# Recognition of a fimbrial regulatory protein by an antibody Fv

An arginine projects from a strand near the C-terminus of the plasmid-encoded fimbriae regulatory protein of Enterobacteriaceae. It shares its binding site with a glutamate, an aspartate-bearing loop and a spread of valines and leucines. The binder is an antibody Fv, examined here through a ranked series of variants. Every structure and every verdict on binding comes from computation, with no experimental measurement behind it.

Target sequence: MSESIVTKIISIVQERQNMDDGAPVKTRDIADAAGLSIYQVRLYLEQLHDVGVLEKVNAGKGVPGLWRLL

Starting Fv: VH: QVQLVQSGAEVKKPGASVKVSCKASGYTFKAYDIHWVRQAPGQGLEWMGYISPRFGITKYAQNFQDRVTMTRDTSISTAYMELSRLRSDDTAVYYCARFPGFYPPSTNSDYWGQGTTVTVSS VL: DIVMSQSPSSLSASVGDRVTITCKSSQSFYFPEVVPKRLAWYQQKPGKSPKLLIYWGSTRASGVPDRFSGSGSGTDFTLTISSLQPEDFATYYCQQRLKLVTFGQGTKLEIK

A model of the two together, with the target as the first chain:
């Protein structure tokens, strides 16, 4: 995993949470800001989730995946 | 002045439950997780779990998964920890705490409640 | 779960001594350099709440004297007190926050 891509994703989540009073961030918004497909960004997000950097936050069935920094 | 103020000491019998409160002041309650840590007499620190107040997200240590419930009331900036089916080895001081964050904006300090002594005896 | 093993469990030392406490994790702490290390050190005196000394592996908390330093990587981490003072006699805990939270079992530092 490239450190520059992981750095970019963390920075995007951090900036958006800072702007939105800590609210979790949508997978699509991260992907768009990172210039990656939904598929590409999800692989990184799941890896960061597995090692405790991100928490996956879901509001229910059919709701887009949400992420917050731990 | 960040403060975490806990409810008073409790004496319980085996099989009962206890609910400890932790009232936060001096910061944006929804912005920081509240952790619960206990310490049995003469023993080390044992992490029990946390609650993220904004959405009520919880994570529990494996040893407490089936007996602990953590909740919050954001309208009064208060977190709660409830431990059920108490045993004598649950006798401990129970702390709530706010740990430093990993990302800006973050603080360079931690904050702990004063501790709540829970004594479980027959 | 990540287990944190501290050594020694206790030690005696004199004022002015250099003291080193170690903590070993059961899993390696590998992250890209932009992710803060998830390792902290706490001090606790009898009858008091714990107090943060070091967070993010090596960053001193507010008000902590510069005689306290943290270092290490991978599985091996150390807390060093470069010149022991009378107020430093306490119990010390490492804490990991990589996967949930775990404290080490503690190291009791006694005078002489």
């Amino acid at each position: 995993m490239s450190e520059s891509i992981v750095t970019k994703i963390i920075s995007i989540v951090q900036e958006r949470q800072n702007m939105d009073d800590g609210a979790p961030v949508k997978t699509r918004d991260i992907a768009d800001a990172a210039g990656l497909s939904i598929y590409q960004v999800r692989l990184y997000l799941e890896q960061l989730h597995d090692v405790g950097v991100l928490e996956k936050v879901n509001a229910g069935k059919g709701v887009p995946g949400l992420w917050r920094l731990l | 002045q960040v403060q975490l103020v806990q409810s008073g000491a409790e004496v319980k019998k085996p099989g009962a439950s206890v609910k400890v409160s932790c009232k936060a002041s001096g910061y944006t309650f929804k912005a920081y997780d509240i952790h619960w840590v206990r310490q049995a007499p003469g023993q080390g620190l044992e992490w029990m779990g946390y609650i993220s107040p904004r959405f009520g997200i919880t994570k529990y240590a494996q040893n407490f998964q089936d007996r602990v419930t953590m909740t919050r009331d954001t309208s009064i900036s208060t977190a709660y920890m409830e431990l059920s089916r108490l045993r004598s080895d649950d006798t401990a001081v129970y702390y709530c705490a706010r740990f430093p964050g990993f990302y800006p904006p973050s603080t360079n300090s931690d904050y702990w409640g004063q501790g709540t002594t829970v004594t479980v005896s027959s | 779960d990540i287990v944190m093993s501290q050594s020694p469990s206790s030690l005696s030392a004199s004022v002015g001594d250099r003291v080193t406490i170690t903590c070993k994790s059961s899993q390696s702490f590998y992250f890209p350099e932009v992710v803060p290390k998830r390792l902290a050190w706490y001090q606790q005196k009898p009858g008091k709440s714990p107090k943060l000394l070091i967070y993010w592996g090596s960053t001193r908390a507010s008000g902590v004297p510069d005689r306290f330093s943290g270092s290490g990587s991978g599985t091996d981490f150390t807390l060093t007190i470069s010149s022991l003072q009378p107020e430093d006699f306490a119990t010390y805990y490492c804490q990991q926050r990589l996967k949930l939270v775990t404290f080490g079992q503690g190291t009791k530092l006694e005078i002489k």

Heavy- and light-chain residues carry the prefixes H: and L:, while target residues, such as that arginine, R68, carry none. Numbering is sequential along each chain. Each step edits the running best, initially the starting Fv, and is compared with it. Edits carry forward only when they improve on it.

## The heavy chain at E55, R68 and the D21 loop

Step 1, H:K59D, reverses the charge of a CDR-H2 lysine that grazes E55. Predicted affinity falls, and the complex cannot be placed reliably. A carboxylate so near the target's glutamate probably turns a mild attraction into repulsion.

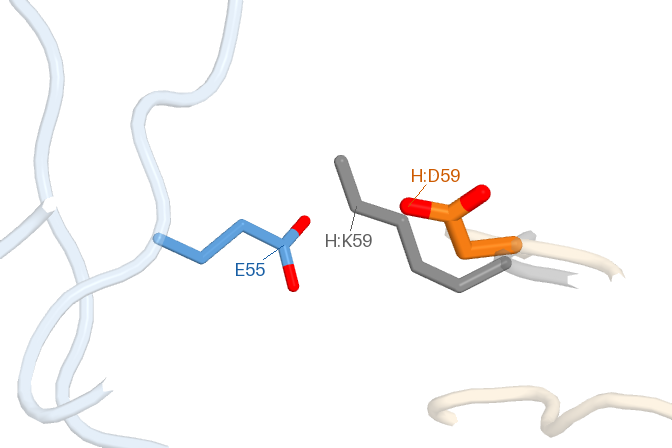
H:K59D beside E55, with the old side chain in gray, the new one in orange and the target in blue. Here and below, any dashes link polar atoms that lie close in one sampled model; the text follows the consensus of the predictions, so the two can differ.

Step 2 pairs H:R54H with H:F102I. The CDR-H2 arginine lies against D21, forming a salt bridge and a hydrogen bond to its backbone, while the CDR-H3 phenylalanine rests on L70. The pair is predicted to be tolerated, without gain. No dependable pose shows how the smaller residues are accommodated.

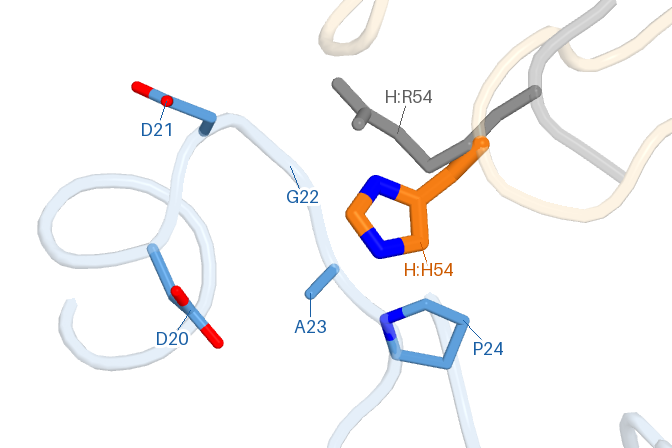
H:R54H with target residues D20, D21, G22, A23 and P24.

In step 3, H:S52T adds a methyl group to a CDR-H2 serine at the fringe of R68. Computed binding goes down. The pose is uncertain, though a branched side chain may crowd this spot.

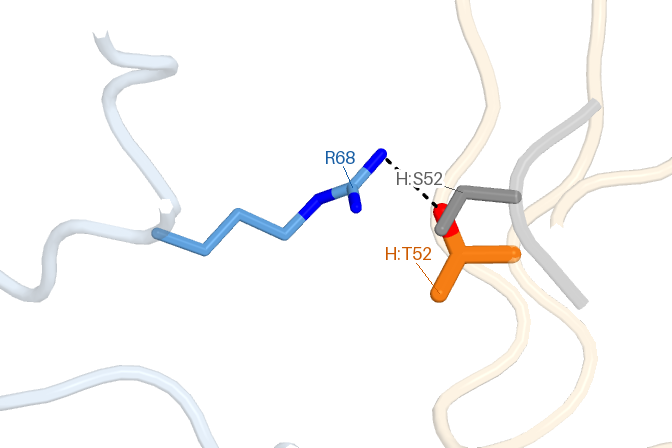
H:S52T beside target R68.

Step 4, H:D33E, lengthens the CDR-H1 aspartate that forms a salt bridge with R68. The calculation disfavors the edit and settles on no clear pose. Since the charge is unchanged, the pairing seems to depend on exactly where the carboxylate sits.

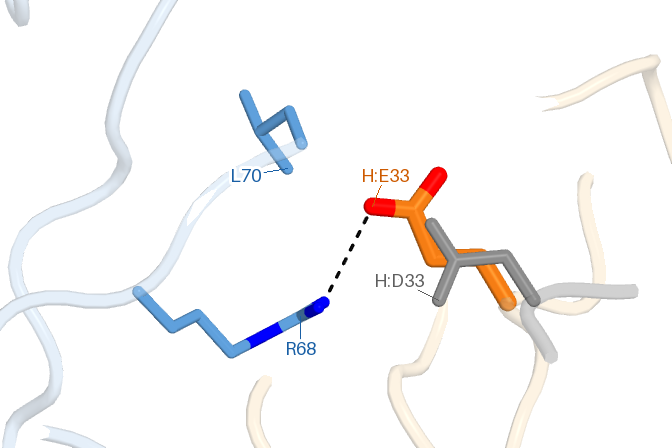
H:D33E with target R68 and L70.

Step 5, H:R54Y, puts an aromatic ring in place of the arginine paired with D21. Predicted affinity holds about level. The tyrosine lies along D21, G22, A23 and P24, and H:T28 also meets D21. Broader packing may compensate for the lost salt bridge and hydrogen bond.

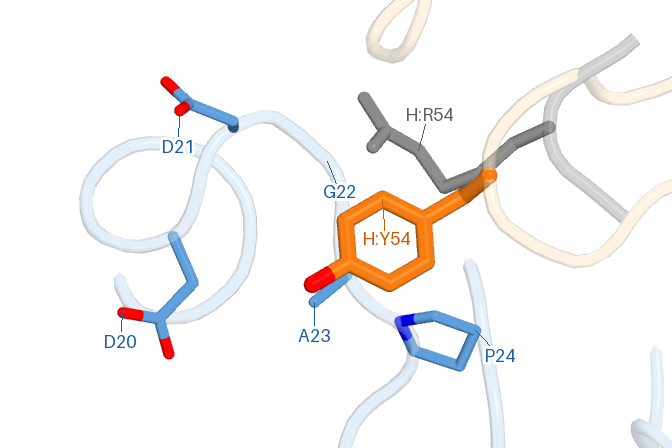
H:R54Y with the target stretch from D20 to P24.

## Aromatic contacts and their surroundings

Step 6, L:T59N, alters a CDR-L2 threonine with no lasting target contact. Computed binding hardly moves. The asparagine also stays clear of the target. Elsewhere, H:F55 gains V57 and H:R54 loses its packing and salt bridge with D21, shifts with no evident link to the edit.

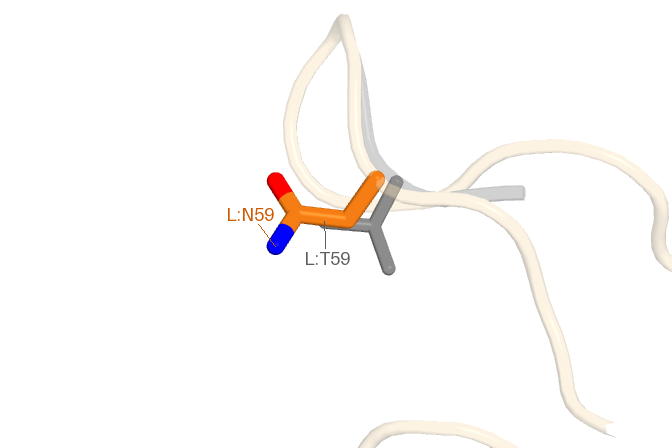
L:T59N, with no target residue near enough to be drawn.

Step 7 combines H:F55Y and H:Y103I. The CDR-H2 phenylalanine covers P24, and the CDR-H3 tyrosine spans I10, Q14 and L69. The modelled interaction gets weaker, with no trustworthy pose. Isoleucine may be too short to bridge the helix and L69, but the hydroxyl added at H:55 could also be responsible.

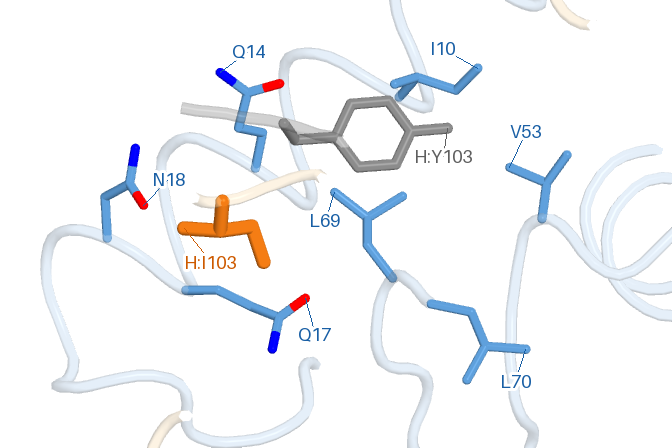
H:Y103I, laid onto the earlier pose, among target residues including I10, Q14 and L69.

Step 8 makes H:S52K at the edge of R68 and H:F55M over P24. Together they are predicted to be damaging, and the geometry is unresolved. Lysine brings bulk and like charge toward R68, while methionine gives up a flat face suited to proline. Either could explain the loss.

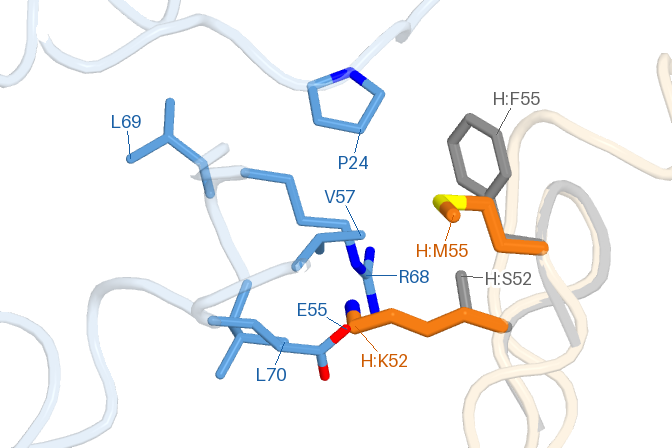
H:F55M and H:S52K, laid onto the earlier pose, near target residues including P24, E55 and R68.

Step 9, L:F31I, replaces a CDR-L1 ring that leans on V51. The calculation is essentially indifferent. Isoleucine only brushes V51, H:F102 leaves L70 and H:Y103 leaves Q14. Both H:Y103 and L:R38 pick up V53, which may balance these losses.

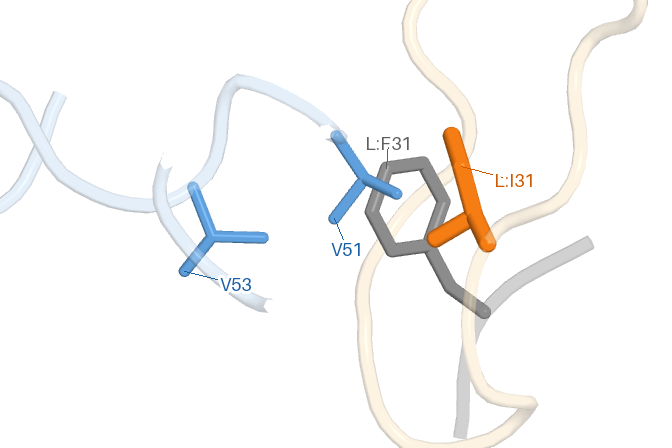
L:F31I with target V51 and V53.

In step 10, H:D33W exchanges the acidic partner of R68 for an indole. Predicted affinity falls, and no reliable pose emerges. Tryptophan can stack with arginine, but here that apparently cannot replace a compact charged partner.

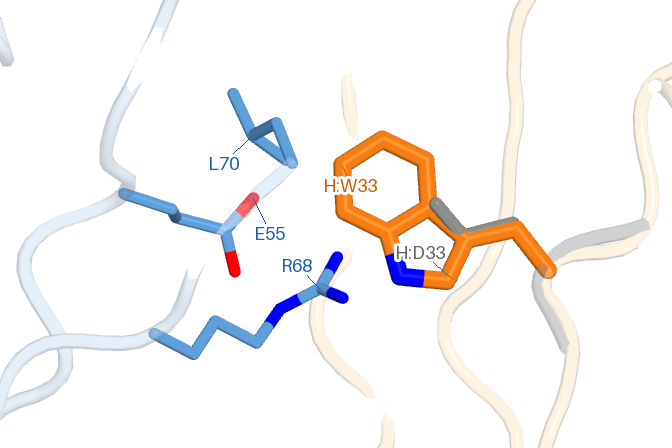
H:D33W, laid onto the earlier pose, with target E55, R68 and L70.

Step 11, L:Y30F, removes the hydroxyl from a CDR-L1 tyrosine that skims E3. The modelled interaction stays about as strong. The less polar ring settles on V51 while H:Y103 loses Q14, plausibly an even trade. The starting Fv remains the running best.

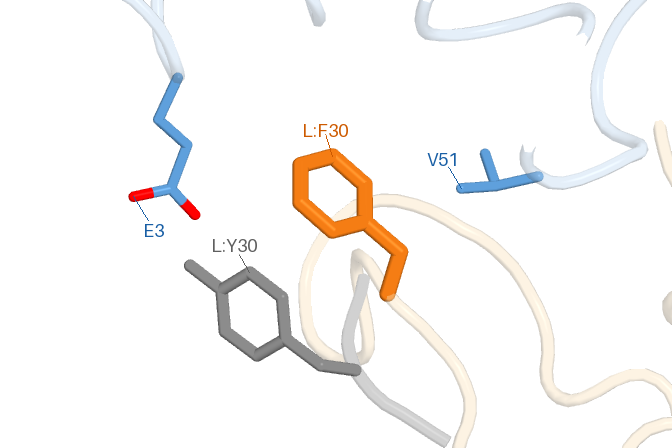
L:Y30F with target E3 and V51.

## Between the Q14 helix and the C-terminus

Step 12 joins H:A31S to H:Y103W. The CDR-H1 alanine has no persistent contact, and the tyrosine lies across I10, Q14 and L69. Computed binding goes up, and both edits enter the running best.

H:S31 hydrogen-bonds to the side chain and backbone of D21. H:W103 keeps the tyrosine's packing partners and adds a hydrogen bond to the L70 backbone. Meanwhile H:F55 gains V57, and H:R54 gives up its packing and salt bridge with D21. Each new residue appears to supply a well-placed donor, so neither can take the credit alone.

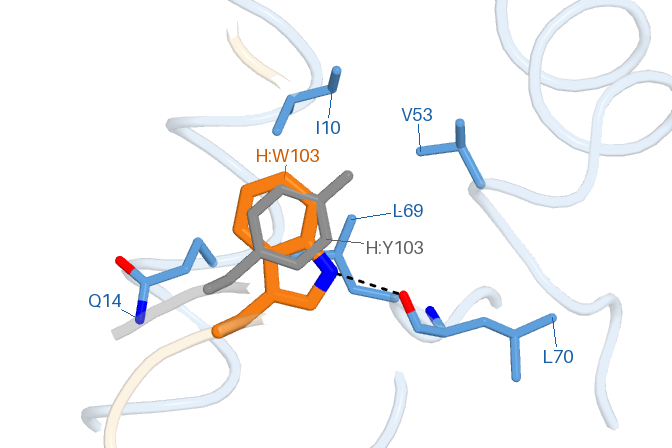
H:Y103W with target I10, Q14, V53, L69 and L70.

Step 13, L:R38L, changes a CDR-L1 arginine that now hydrogen-bonds to the L70 backbone. Predicted affinity falls sharply, and the pose becomes uncertain. Leucine is shorter, uncharged and has no side-chain donor, so it probably leaves exposed target backbone without a partner.

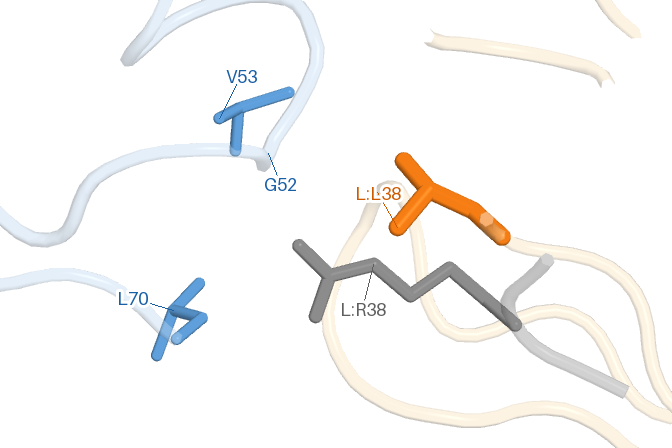
L:R38L with target G52, V53 and L70.

Step 14, H:P104N, replaces a CDR-H3 proline in glancing contact with Q14 and N18. The modelled interaction gets much stronger, and the edit is carried forward.

The asparagine itself merely grazes N18. The larger change is in its neighbor H:W103, which leaves I10, Q14 and its hydrogen bond with L70 to lie against Q17, N18 and D21. Removing proline's backbone restraint likely lets the loop seat the indole differently. A residue with little contact of its own can still influence where a large neighbor lands.

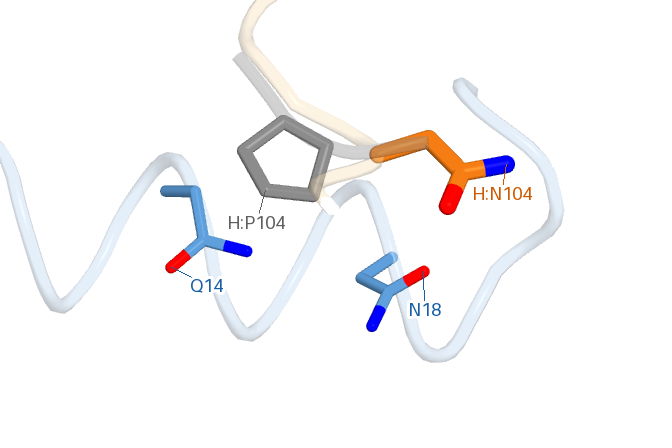
H:P104N with target Q14 and N18.

## CDR-L1 at V51, CDR-H1 at D21 and R68

Step 15, L:Y30P, puts proline in place of a tyrosine that now lightly touches V51. The edit is predicted to be advantageous and joins the running best. Proline nestles against V51, and L:K99 in CDR-L3 gains both packing with V51 and a hydrogen bond to the D50 backbone. Phenylalanine reaches V51 in step 11 without benefit, so the gain may come from how proline shapes the loop and accommodates CDR-L3.

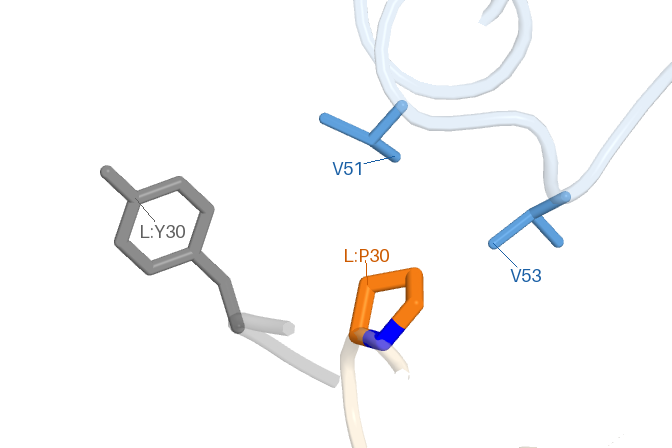
L:Y30P with target V51 and V53.

Step 16 combines H:S31G and L:P30Q, changing the serine that touches and hydrogen-bonds to D21 and the proline on V51. Computed binding goes down steeply. Glycine only skims D21 and G22, and glutamine finds no stable contact. L:F31 moves from M1, V6 and L48 to V51 and V53, while L:P32 meets V6. Lost hydrogen bonds and a rearranged CDR-L1 are both plausible costs, and this step cannot separate them.

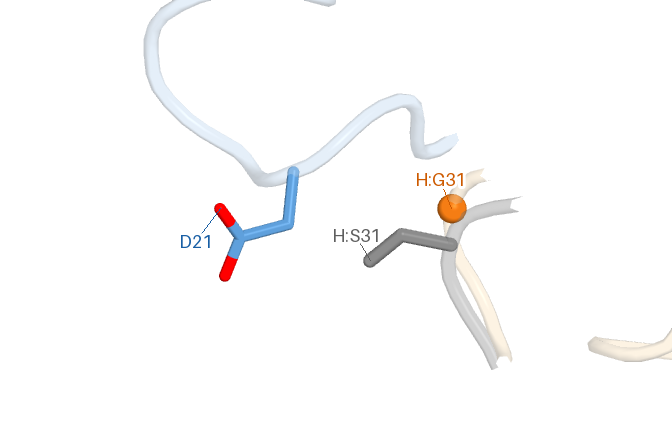
H:S31G beside target D21.

Step 17, L:P30L, changes only the proline resting on V51. The calculation strongly disfavors it. Leucine still covers V51, L:F31 joins it there and L:R38 gains V53. However, L:F31 loses V6, L:L98 loses G52 and L:K99 loses its bond to the D50 backbone. Hydrophobic contact with V51 thus seems insufficient, which again points to proline's effect on loop shape.

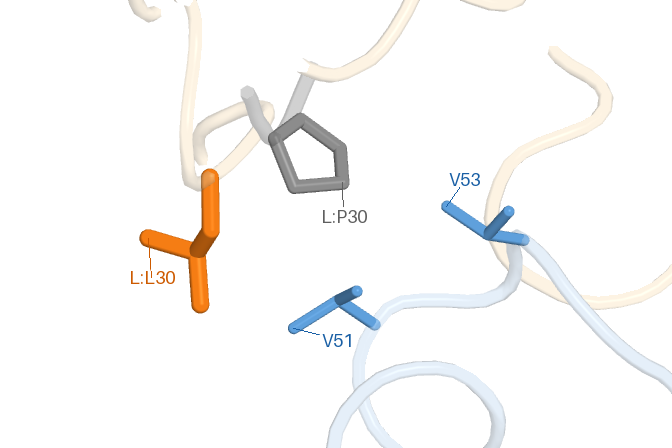
L:P30L with target V51 and V53.

Step 18 couples H:D33Q, at the salt bridge with R68, to H:I57S, at a CDR-H2 isoleucine now just reaching V57 and N58. The modelled interaction gets much weaker.

H:Q33 and H:S52 hydrogen-bond to E55, which H:S57 brushes. H:T28 bonds to D21, and the H:S31 backbone bonds to R68. The salt bridge is gone, as are the CDR-L3 contacts with D50, V51 and G52. The added hydrogen bonds apparently do not repay these losses, in keeping with the other H:D33 variants, although H:I57S may contribute.

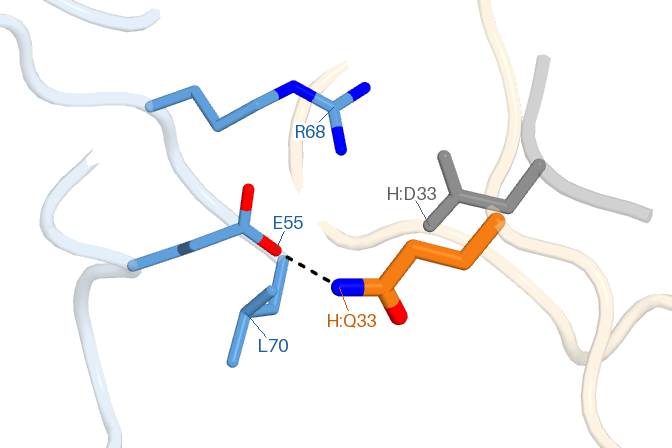
H:D33Q with target E55, R68 and L70.

## The assembled interface

The overall best is the design from step 15, carrying H:A31S, H:Y103W, H:P104N and L:Y30P. Its predicted binding is far stronger than that of the starting Fv, and its interface is modelled with confidence.

Final Fv: VH: QVQLVQSGAEVKKPGASVKVSCKASGYTFKSYDIHWVRQAPGQGLEWMGYISPRFGITKYAQNFQDRVTMTRDTSISTAYMELSRLRSDDTAVYYCARFPGFWNPSTNSDYWGQGTTVTVSS VL: DIVMSQSPSSLSASVGDRVTITCKSSQSFPFPEVVPKRLAWYQQKPGKSPKLLIYWGSTRASGVPDRFSGSGSGTDFTLTISSLQPEDFATYYCQQRLKLVTFGQGTKLEIK

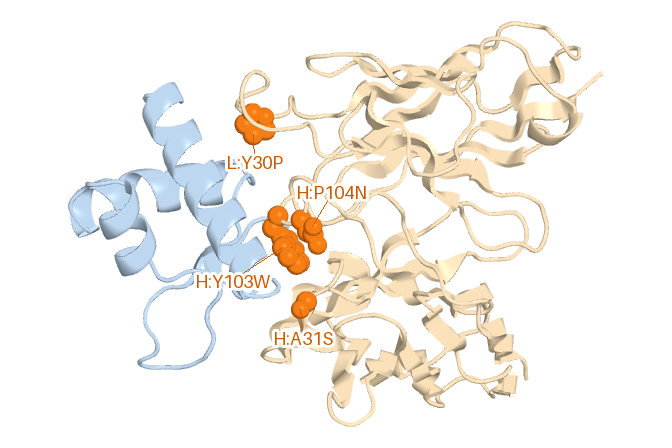
The whole final complex, with the target in pale blue, the binder in pale orange and side chains that differ from the start as orange spheres.

At the target's strands, the predictions favor a short acid, H:D33, against R68, with a small serine at H:52 nearby and H:Y50 hydrogen-bonding to E55. At the D21 loop they favor a small donor, H:S31, though its benefit is never isolated. H:F55 covers P24, V57 and A59, while H:54 accepts either arginine or tyrosine.

In CDR-H3, the favored arrangement is a pair of aromatics followed by asparagine. H:F102 lies on I10 and L69, with its backbone bonding to Q14 and the L70 backbone. H:W103 spreads across Q17, N18, D21, G22 and L69.

On the light chain, the calculations prefer proline at L:30 against V51 and a long donor, L:R38, which in the final model bonds to the backbone of G52 and V53. Around them, L:F31 covers M1, V6 and L48, L:V35 meets V53, and L:L98 and L:K99 hold the stretch from D50 to G52.

The predictions argue against lengthening or neutralizing H:D33, enlarging H:S52, placing an acid at H:59 near E55, restraining H:104 with proline, or substituting leucine for L:R38 or L:P30.